# Substitutions in a minibinder against a Kribbella phosphopantetheinyl transferase

The target is phosphopantetheinyl transferase (holo-ACP synthase) from Kribbella.

Target sequence: MTYSTALRVCIVRVPDDVCPEQPWRRLLSRAELAYCFGLARAGEHLAARVAAKQAVVAALCWPGPVPWQGIEILRTPRQPPEVRLSGAIERWRQAACLAVPRVSLTHAANHAAALAWLPTTPDKANQ

Starting binder: MEEDYFYFVYYDPEGKGSEEFVSALFEEALSKASKYFGSLEEKKKFLVEIFKKMFEDDREAFEEAGIDYEKAMKKLDELQKQ

Predicted starting complex, target first:
């Protein structure tokens, strides 16, 4: 059985300098900020998460403005990034019977990129 | 600034082989990225690097979706060279 993959790509510029105040407090959660600013070259990691959240809303066909605080891109060392949804976008996902998106993050040159897709889980008797 | 972080890529899972999927993905991304990068060759190199990393990092997911890894990598090399 083949899976349906609807890929969404978002690419953003990496900022030259970053400050932990604006705009990052509006765009990222406290956990995301703590993670990114704990790393060398925080700008790449911040940009990747901004790209990821935009790719996620596109993959979910979310109709409104990006709900920045309702999407978290969380990273455990040596593990792929995890998408956590909350609030209206999580309710949207559940109402539409969509999977939680997966993401892949990377960077090259002065840009960060994120890909998002909806995995098709092997399911299940009633579908 | 807003244009810097917004691209669309569509995948049609029915009736497409791996090479057609990769070609469509690359051309859509190249079209959308043209305003934000330097030379055409720099854009192609960047996109090839990104997509190769994606297919390598998430190989299992793409192969479950019917995208053959070897064909995808070969196609990306062809697209970079023209």
């Amino acid at each position: 059985m083949t899976y349906s993959t609807a890929l969404r790509v978002c690419i953003v510029r990496v900022p030259d300098d970053v400050c932990p105040e604006q705009p990052w407090r509006r765009l990222l959660s406290r956990a995301e900020l703590a993670y990114c600013f704990g790393l060398a070259r925080a700008g790449e990691h911040l940009a990747a998460r901004v790209a990821a959240k935009q790719a996620v809303v596109a993959a979910l066909c979310w109709p409104g403005p990006v709900p920045w605080q309702g999407i978290e891109i969380l990273r455990t060392p040596r593990q792929p990034p995890e998408v956590r949804l909350s609030g209206a976008i999580e309710r949207w996902r559940q109402a539409a019977c969509l999977a939680v998106p997966r993401v892949s993050l990377t960077h090259a040159a002065n840009h960060a990129a994120a890909l998002a897709w909806l995995p098709t889980t092997p399911d299940k008797a009633n579908q | 600034m807003e244009e810097d972080y917004f691209y669309f890529v569509y995948y049609d899972p029915e009736g497409k082989g791996s090479e057609e999927f990769v070609s469509a993905l690359f051309e859509e991304a190249l079209s959308k990225a043209s305003k934000y990068f330097g030379s055409l060759e720099e854009k192609k190199k960047f996109l090839v690097e990104i997509f190769k990393k994606m297919f390598e990092d998430d190989r299992e997911a793409f192969e479950e979706a019917g995208i053959d890894y070897e064909k995808a990598m070969k196609k990306l090399d062809e697209l970079q060279k023209q």

All structures and binding outcomes here are computed, with a model judging each interface, and none is measured.

## Trial 1: Ile50Leu and Phe62Tyr

This pair is predicted to be neutral. In the binder's second helix, Ile50 rests against target Thr106 and Ala113; leucine keeps Ala113 and exchanges Thr106 for Ile11 and Ala108. In the third helix, Tyr62 retains the contact with target Leu7 and adds Leu115. However, binder Tyr7 and Phe46 lose target Ile11, and binder Met54 loses Leu115, so the packing seems merely redistributed. The starting design remains the incumbent, the best so far.

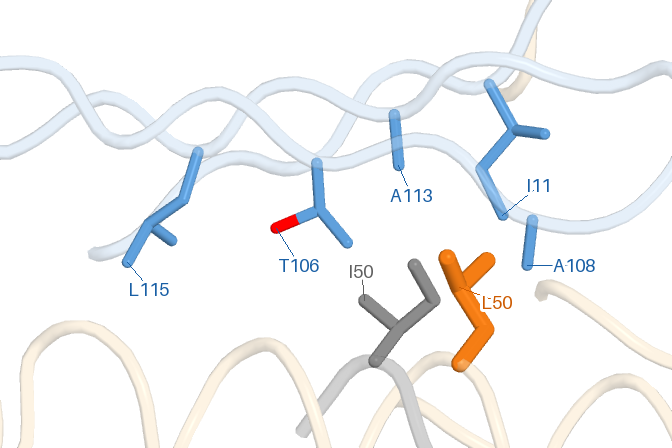
Ile50Leu near target Ile11, Thr106, Ala108 and Ala113, with the old side chain gray, the new one orange and target residues blue. Throughout, dashed lines are the polar contacts of just the one model drawn; the text goes by what most predictions agree on, which may be fewer bonds.

## Trial 2: Tyr7Phe, Ile50Thr and Asp58Asn

These substitutions are predicted to be tolerated, without gain. On the binder's strand, residue 7 moves from target Ile11 to Cys10 and Gln54. The smaller, more polar Thr50 gives up target Thr106 and Ala113 and only grazes Ala108. In the binder's loop, Asn58 preserves the aspartate's hydrogen bond to target Ser104, suggesting that this bond needs no charge. The incumbent stays.

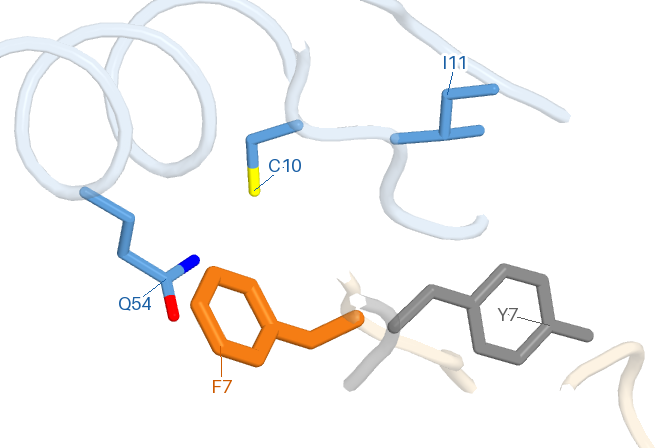
Tyr7Phe with target Cys10, Ile11 and Gln54, the old binder laid onto the new pose.

## Trial 3: Leu25Asp and Ile50Met

The variant is inferior by the score and is dropped. The model cannot place it reliably, so there are no new contacts to interpret. Leu25, in the binder's first helix, only brushes target Val9, but a charge there could disturb the binder's own core. Methionine may also fit less well than Ile50 against target Thr106 and Ala113. The two effects cannot be separated.

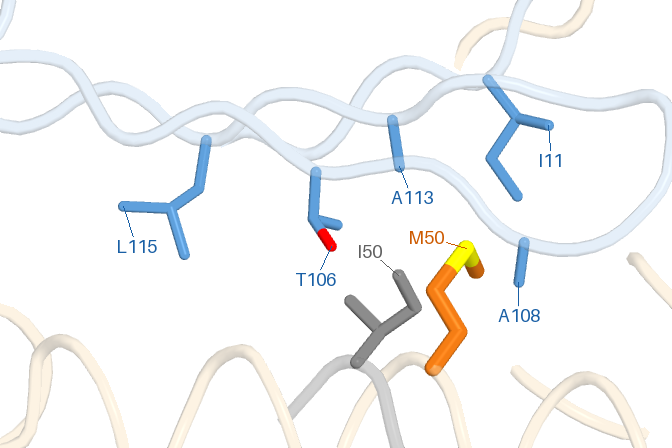
Ile50Met with target Ile11, Thr106, Ala108, Ala113 and Leu115.

## Trial 4: Asp57Lys and Ala61Leu

Together these are predicted to be advantageous, and the variant becomes the incumbent. Asp57, in the binder's second helix, hardly reaches target Ser104, whereas the longer lysine hydrogen-bonds to the backbone of Leu105, despite the like charge of target Arg75 nearby. In the third helix, Leu61 keeps alanine's contact with target Trp117 and extends to Arg102. The pose shifts, taking binder Phe62 from target Leu7 to Ser104 and Trp117. Greater reach at either position could explain the gain.

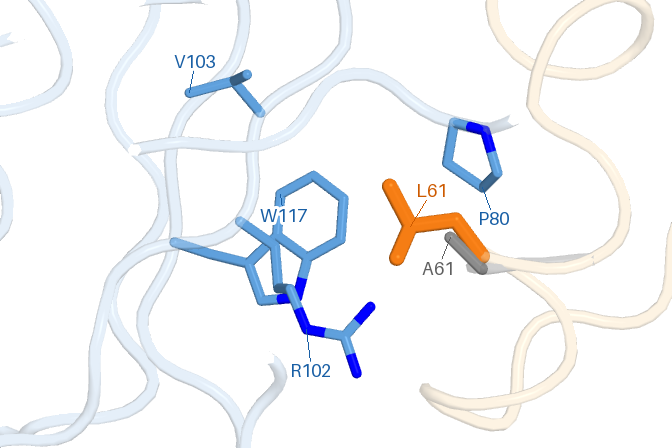
Ala61Leu with target Arg102 and Trp117, the old binder laid onto the new pose.

## Trial 5: Lys53Met and Phe62Asp

The prediction is strongly deleterious, and no dependable pose emerges. In the incumbent, binder Lys53 lies along target Thr106 and hydrogen-bonds to the backbone of His107, a bond methionine cannot replace. Binder Phe62 covers target Ser104, Leu115 and Trp117, where aspartate would put a charge against a largely nonpolar surface. Either change could be responsible, and neither is kept.

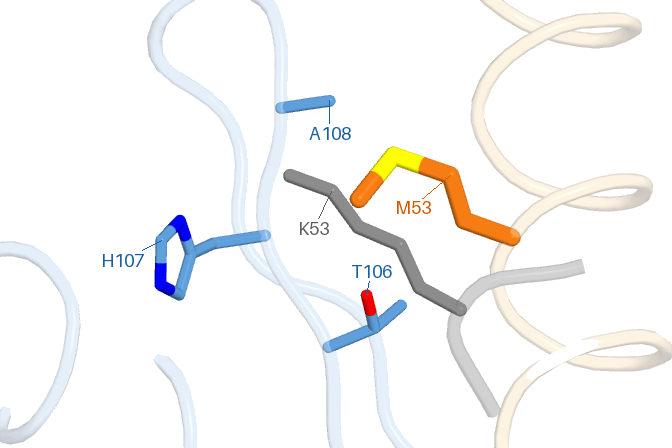
Lys53Met with target Thr106, His107 and Ala108.

## Trial 6: Asp12Glu and Glu14Arg

This combination is predicted to be neutral. Asp12, on the binder's strand, touches target Ala6, while glutamate only skims Thr5. Residue 14, in the following loop, has no persistent target contact with either charge. Such peripheral positions plausibly leave the main interface undisturbed, and the incumbent stands.

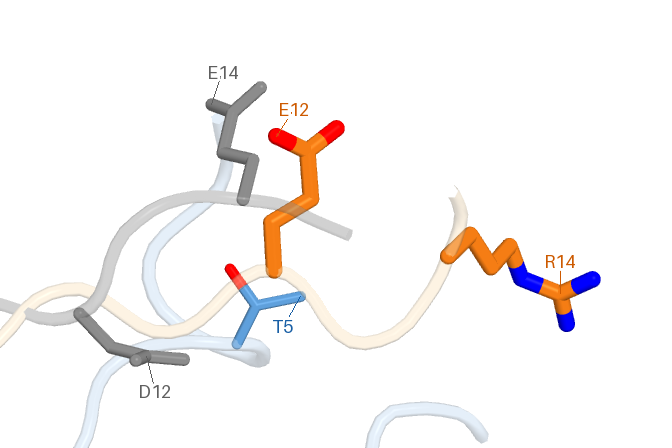
Asp12Glu and Glu14Arg with target Thr5, the old binder laid onto the new pose.

## Trial 7: Tyr36Asn

This single substitution is predicted to be severely damaging and is discarded. Tyr36 sits in a binder loop with only a glancing contact to target His111, yet the asparagine variant cannot be docked with confidence. That contact hardly explains so large a loss. Perhaps the ring supports the loop or the binder's fold.

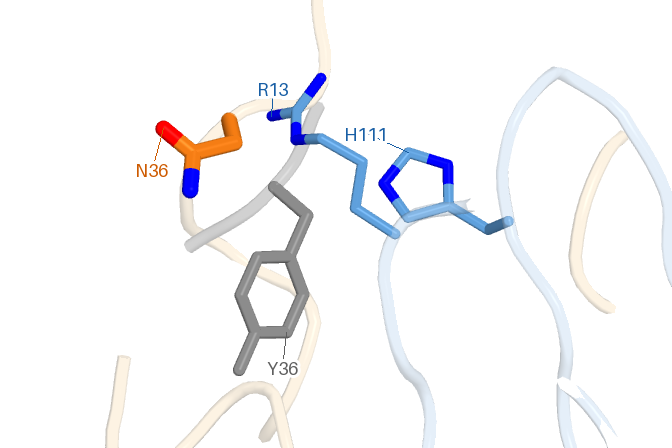
Tyr36Asn with target Arg13 and His111, the variant laid onto the earlier design's pose.

## Trial 8: Glu14Tyr

The tyrosine variant is superior by the score and takes over as incumbent. Neither glutamate nor tyrosine at this binder loop position holds a lasting contact with the target, so the contacts do not explain the improvement.

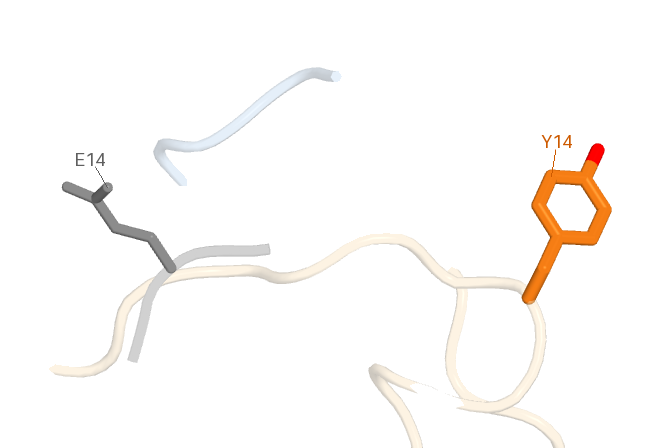
Glu14Tyr, the old binder laid onto the new pose, with no target residue close enough to be drawn.

## Trial 9: Tyr14Lys and Ala65Leu

The pair is predicted to be beneficial and is carried forward. Binder Lys14, like the tyrosine, has no consistent partner on the target. In the third helix, Ala65 scarcely reaches target Trp117, while leucine nestles against both Trp117 and Leu7. The pose shifts, and binder Pro13 meets target Thr5. Better coverage of the hydrophobic patch is the likelier explanation, although Leu65 is not tested alone.

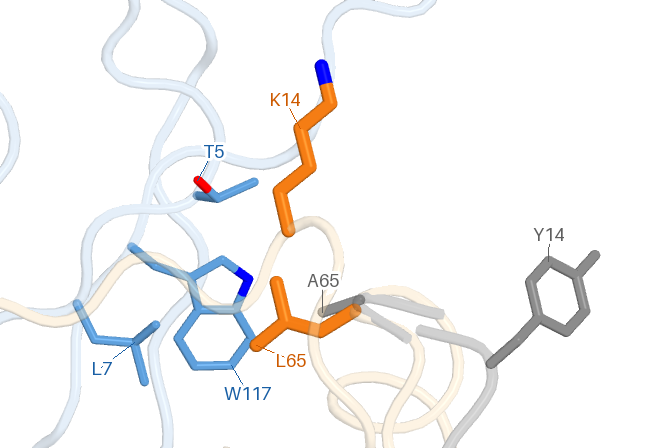
Ala65Leu and Tyr14Lys with target Thr5, Leu7 and Trp117.

## Trial 10: Tyr7Phe and Tyr11Ile

These two strand substitutions are predicted to be deleterious. Binder Phe7 stays against target Ile11 and gains a backbone hydrogen bond to it, but loses Val9. Binder Ile11 forfeits the tyrosine's backbone bond to target Leu7 and sits only loosely by Thr5, Ala6 and Leu7. As the pose shifts, binder Phe62 gains target Leu7, but binder Val9, Phe51 and Met54 lose target Val9, Leu115 and Ser104, respectively. The strand pairing seems to tighten at one end and loosen at the other. The incumbent is retained.

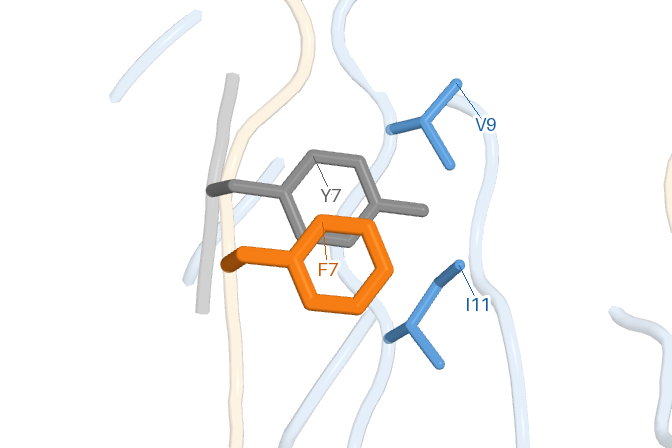
Tyr7Phe with target Val9 and Ile11.

## Trial 11: Glu49Val, Phe62Asn and Leu65Asp

The variant is far inferior by the score, lacks a trustworthy pose and is set aside. In the incumbent, binder Glu49 leans on target Ala108, Phe62 covers Ser104, Leu115 and Trp117, and Leu65 meets Leu7 and Trp117. Asparagine and aspartate would leave that greasy surface facing polar groups, a plausible cause of the loss. Valine, a poor helix former, may contribute too.

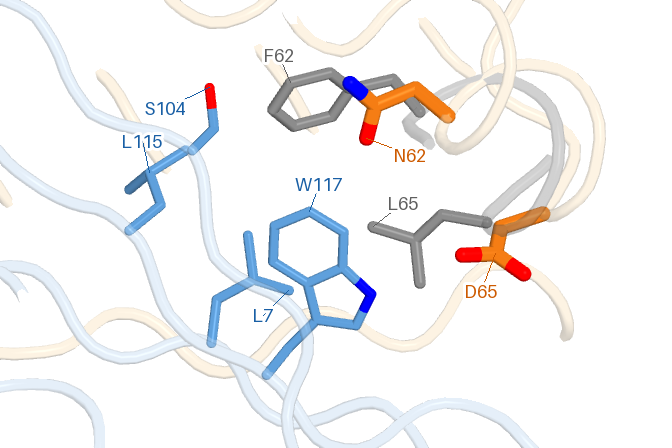
Leu65Asp and Phe62Asn with target Leu7, Ser104, Leu115 and Trp117, the variant laid onto the earlier design's pose.

## Trial 12: Tyr11Ile, Pro13Ala and Met54Phe

This set is predicted to be advantageous and gives a new incumbent. Binder Ile11 now keeps the backbone bond to target Leu7 and also presses against that residue. Ala13, which has the amide hydrogen that proline lacks, forms a backbone bond with target Thr5. Further along, binder Tyr5 and Tyr7 gain backbone bonds to target Arg13 and Ile11, although a few packing contacts disappear elsewhere. In the second helix, Phe54 covers the same target surface as methionine, from Ser104 to Thr106 and from Ala113 to Leu115.

The longer run of strand pairing is an attractive explanation. Removing proline may be what lets Ile11 settle here, unlike in trial 10, but no substitution is isolated.

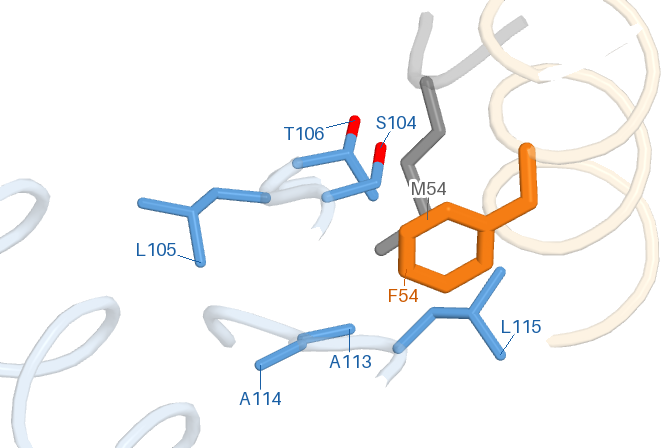
Met54Phe with target Ser104, Leu105, Thr106, Ala113, Ala114 and Leu115.

## Trial 13: Phe6Tyr and Tyr7Phe

Swapping these neighbors on the binder's strand is predicted to be beneficial, and both are kept. Tyr6 holds target Val12 and Gln54 while exchanging Val50 for Cys10. Phe7 retains the packing and backbone bond with target Ile11. Binder Phe46 and Ile50 lose target Ala108 and Thr106, respectively, so the contacts offer no clear account of the gain. Tyr7Phe has now appeared in neutral, inferior and superior variants and cannot be credited alone.

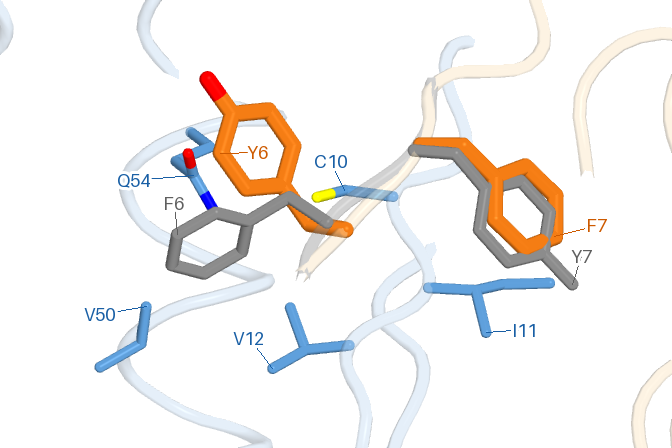
Phe6Tyr and Tyr7Phe with target Cys10, Ile11, Val12, Val50 and Gln54.

## Trial 14: Phe51Leu and Phe62Tyr

Here the prediction is severely damaging. In the binder's second helix, residue 51 loses its faint contact with target Val9, and Tyr62 only brushes target Leu7 and Leu115, which phenylalanine engages fully. Binder Ile50 slides from target Ile11 toward Thr106 and His107, and binder Tyr5 loses its backbone bond to Arg13. Since Tyr62 is tolerated in trial 1, the cause may be the loss of Phe51's bulk within the binder, or less room for a hydroxyl in the present pose. The incumbent holds.

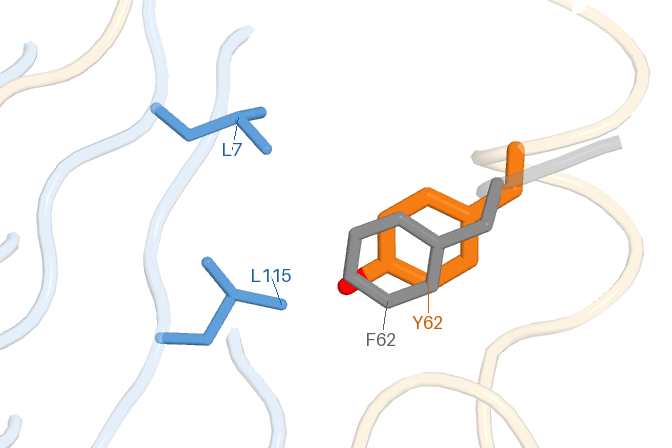
Phe62Tyr with target Leu7 and Leu115.

## Trial 15: Ile11Leu

Conservative as it looks, this substitution is predicted to be strongly deleterious and is not adopted. Binder Leu11 keeps the backbone bond to target Leu7 but no longer packs against it. Binder Ile50 also loses target Ile11, and binder Glu64 loses its hydrogen bond to Thr2; new contacts from binder Met1 and Phe46 apparently do not compensate. Isoleucine's beta-branched shape favors strands and probably fits this pose better.

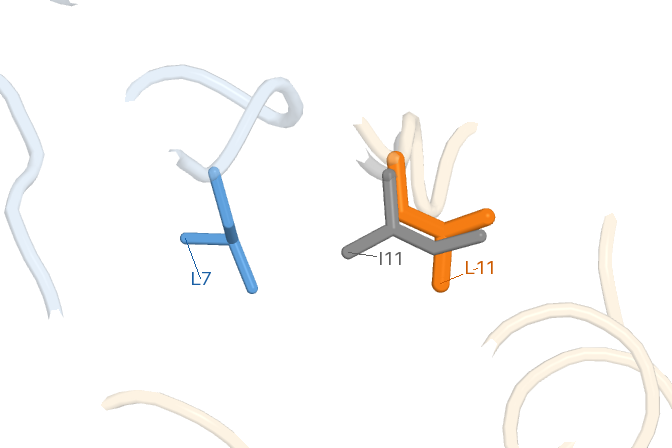
Ile11Leu with target Leu7.

## Trial 16: Lys14Met, Phe37Trp and Leu65Met

This variant is much inferior by the score, leaving the incumbent in place. Binder residue 14, which by now touches target Thr5, moves to Met1. In the binder's loop, Phe37 lies against target Arg13 and His111, whereas the bulkier tryptophan finds no stable contact. Met65 keeps target Thr5 and Leu7, but binder Leu61 and Glu64 lose Tyr3, and Glu64 loses its bond to Thr2. Loosening at both ends of the interface may explain the drop.

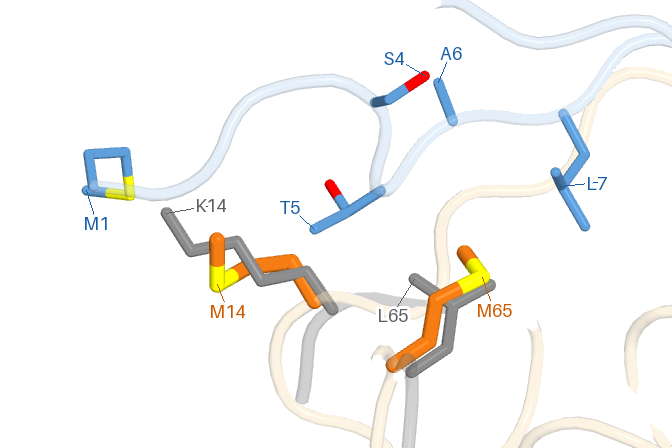
Leu65Met and Lys14Met with target Met1, Ser4, Thr5, Ala6 and Leu7.

## The final design and what the target wants

The best design overall comes from trial 13: MEEDYYFFVYIDAKGKGSEEFVSALFEEALSKASKYFGSLEEKKKFLVEIFKKFFEKDRELFEELGIDYEKAMKKLDELQKQ

It carries Phe6Tyr, Tyr7Phe, Tyr11Ile, Pro13Ala, Glu14Lys, Met54Phe, Asp57Lys, Ala61Leu and Ala65Leu. It is far superior to the start by the score, and its interface is predicted with confidence.

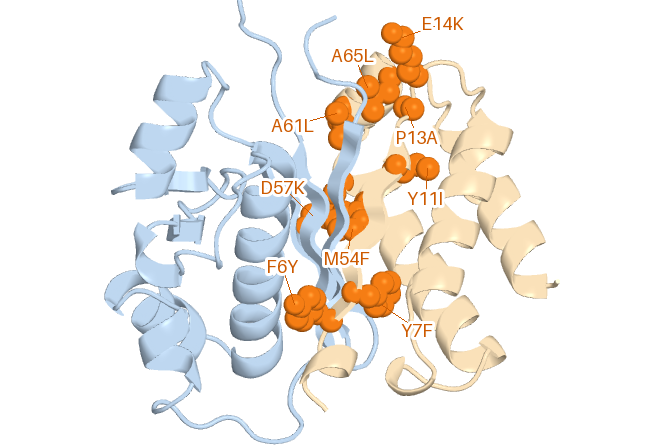
The final complex, with the target pale blue, the binder pale orange and side chains that differ from the start as orange spheres.

The predictions favor a binder strand paired with the target's, with binder residues 5, 7, 9, 11 and 13 bonding to the backbone of target Arg13, Ile11, Val9, Leu7 and Thr5, respectively. The preferred version has aromatics at 6 and 7, isoleucine at 11 and alanine in place of proline at 13.

Alongside the strand, they favor hydrophobic helix faces. Binder Ile50 sits against target Ile11, Ala108 and Ala113, Phe54 spans the strands bearing Thr106 and Leu115, and Leu61, Phe62 and Leu65 together cover Leu7, Leu115 and Trp117. Polar partners complete the edge, with binder Lys53 and Lys57 bonding to the backbone of target His107 and Leu105, and Asp58 to Ser104. Binder Tyr36 and Phe37 are best kept near target Arg13 and His111.

The clearest changes to avoid are Tyr36Asn and Ile11Leu, each predicted to be very damaging alone. On evidence from combined substitutions only, the predictions also disfavor aspartate or asparagine at binder position 62, aspartate at 25 or 65, tryptophan at 37, and the loss of Phe51 or Lys53.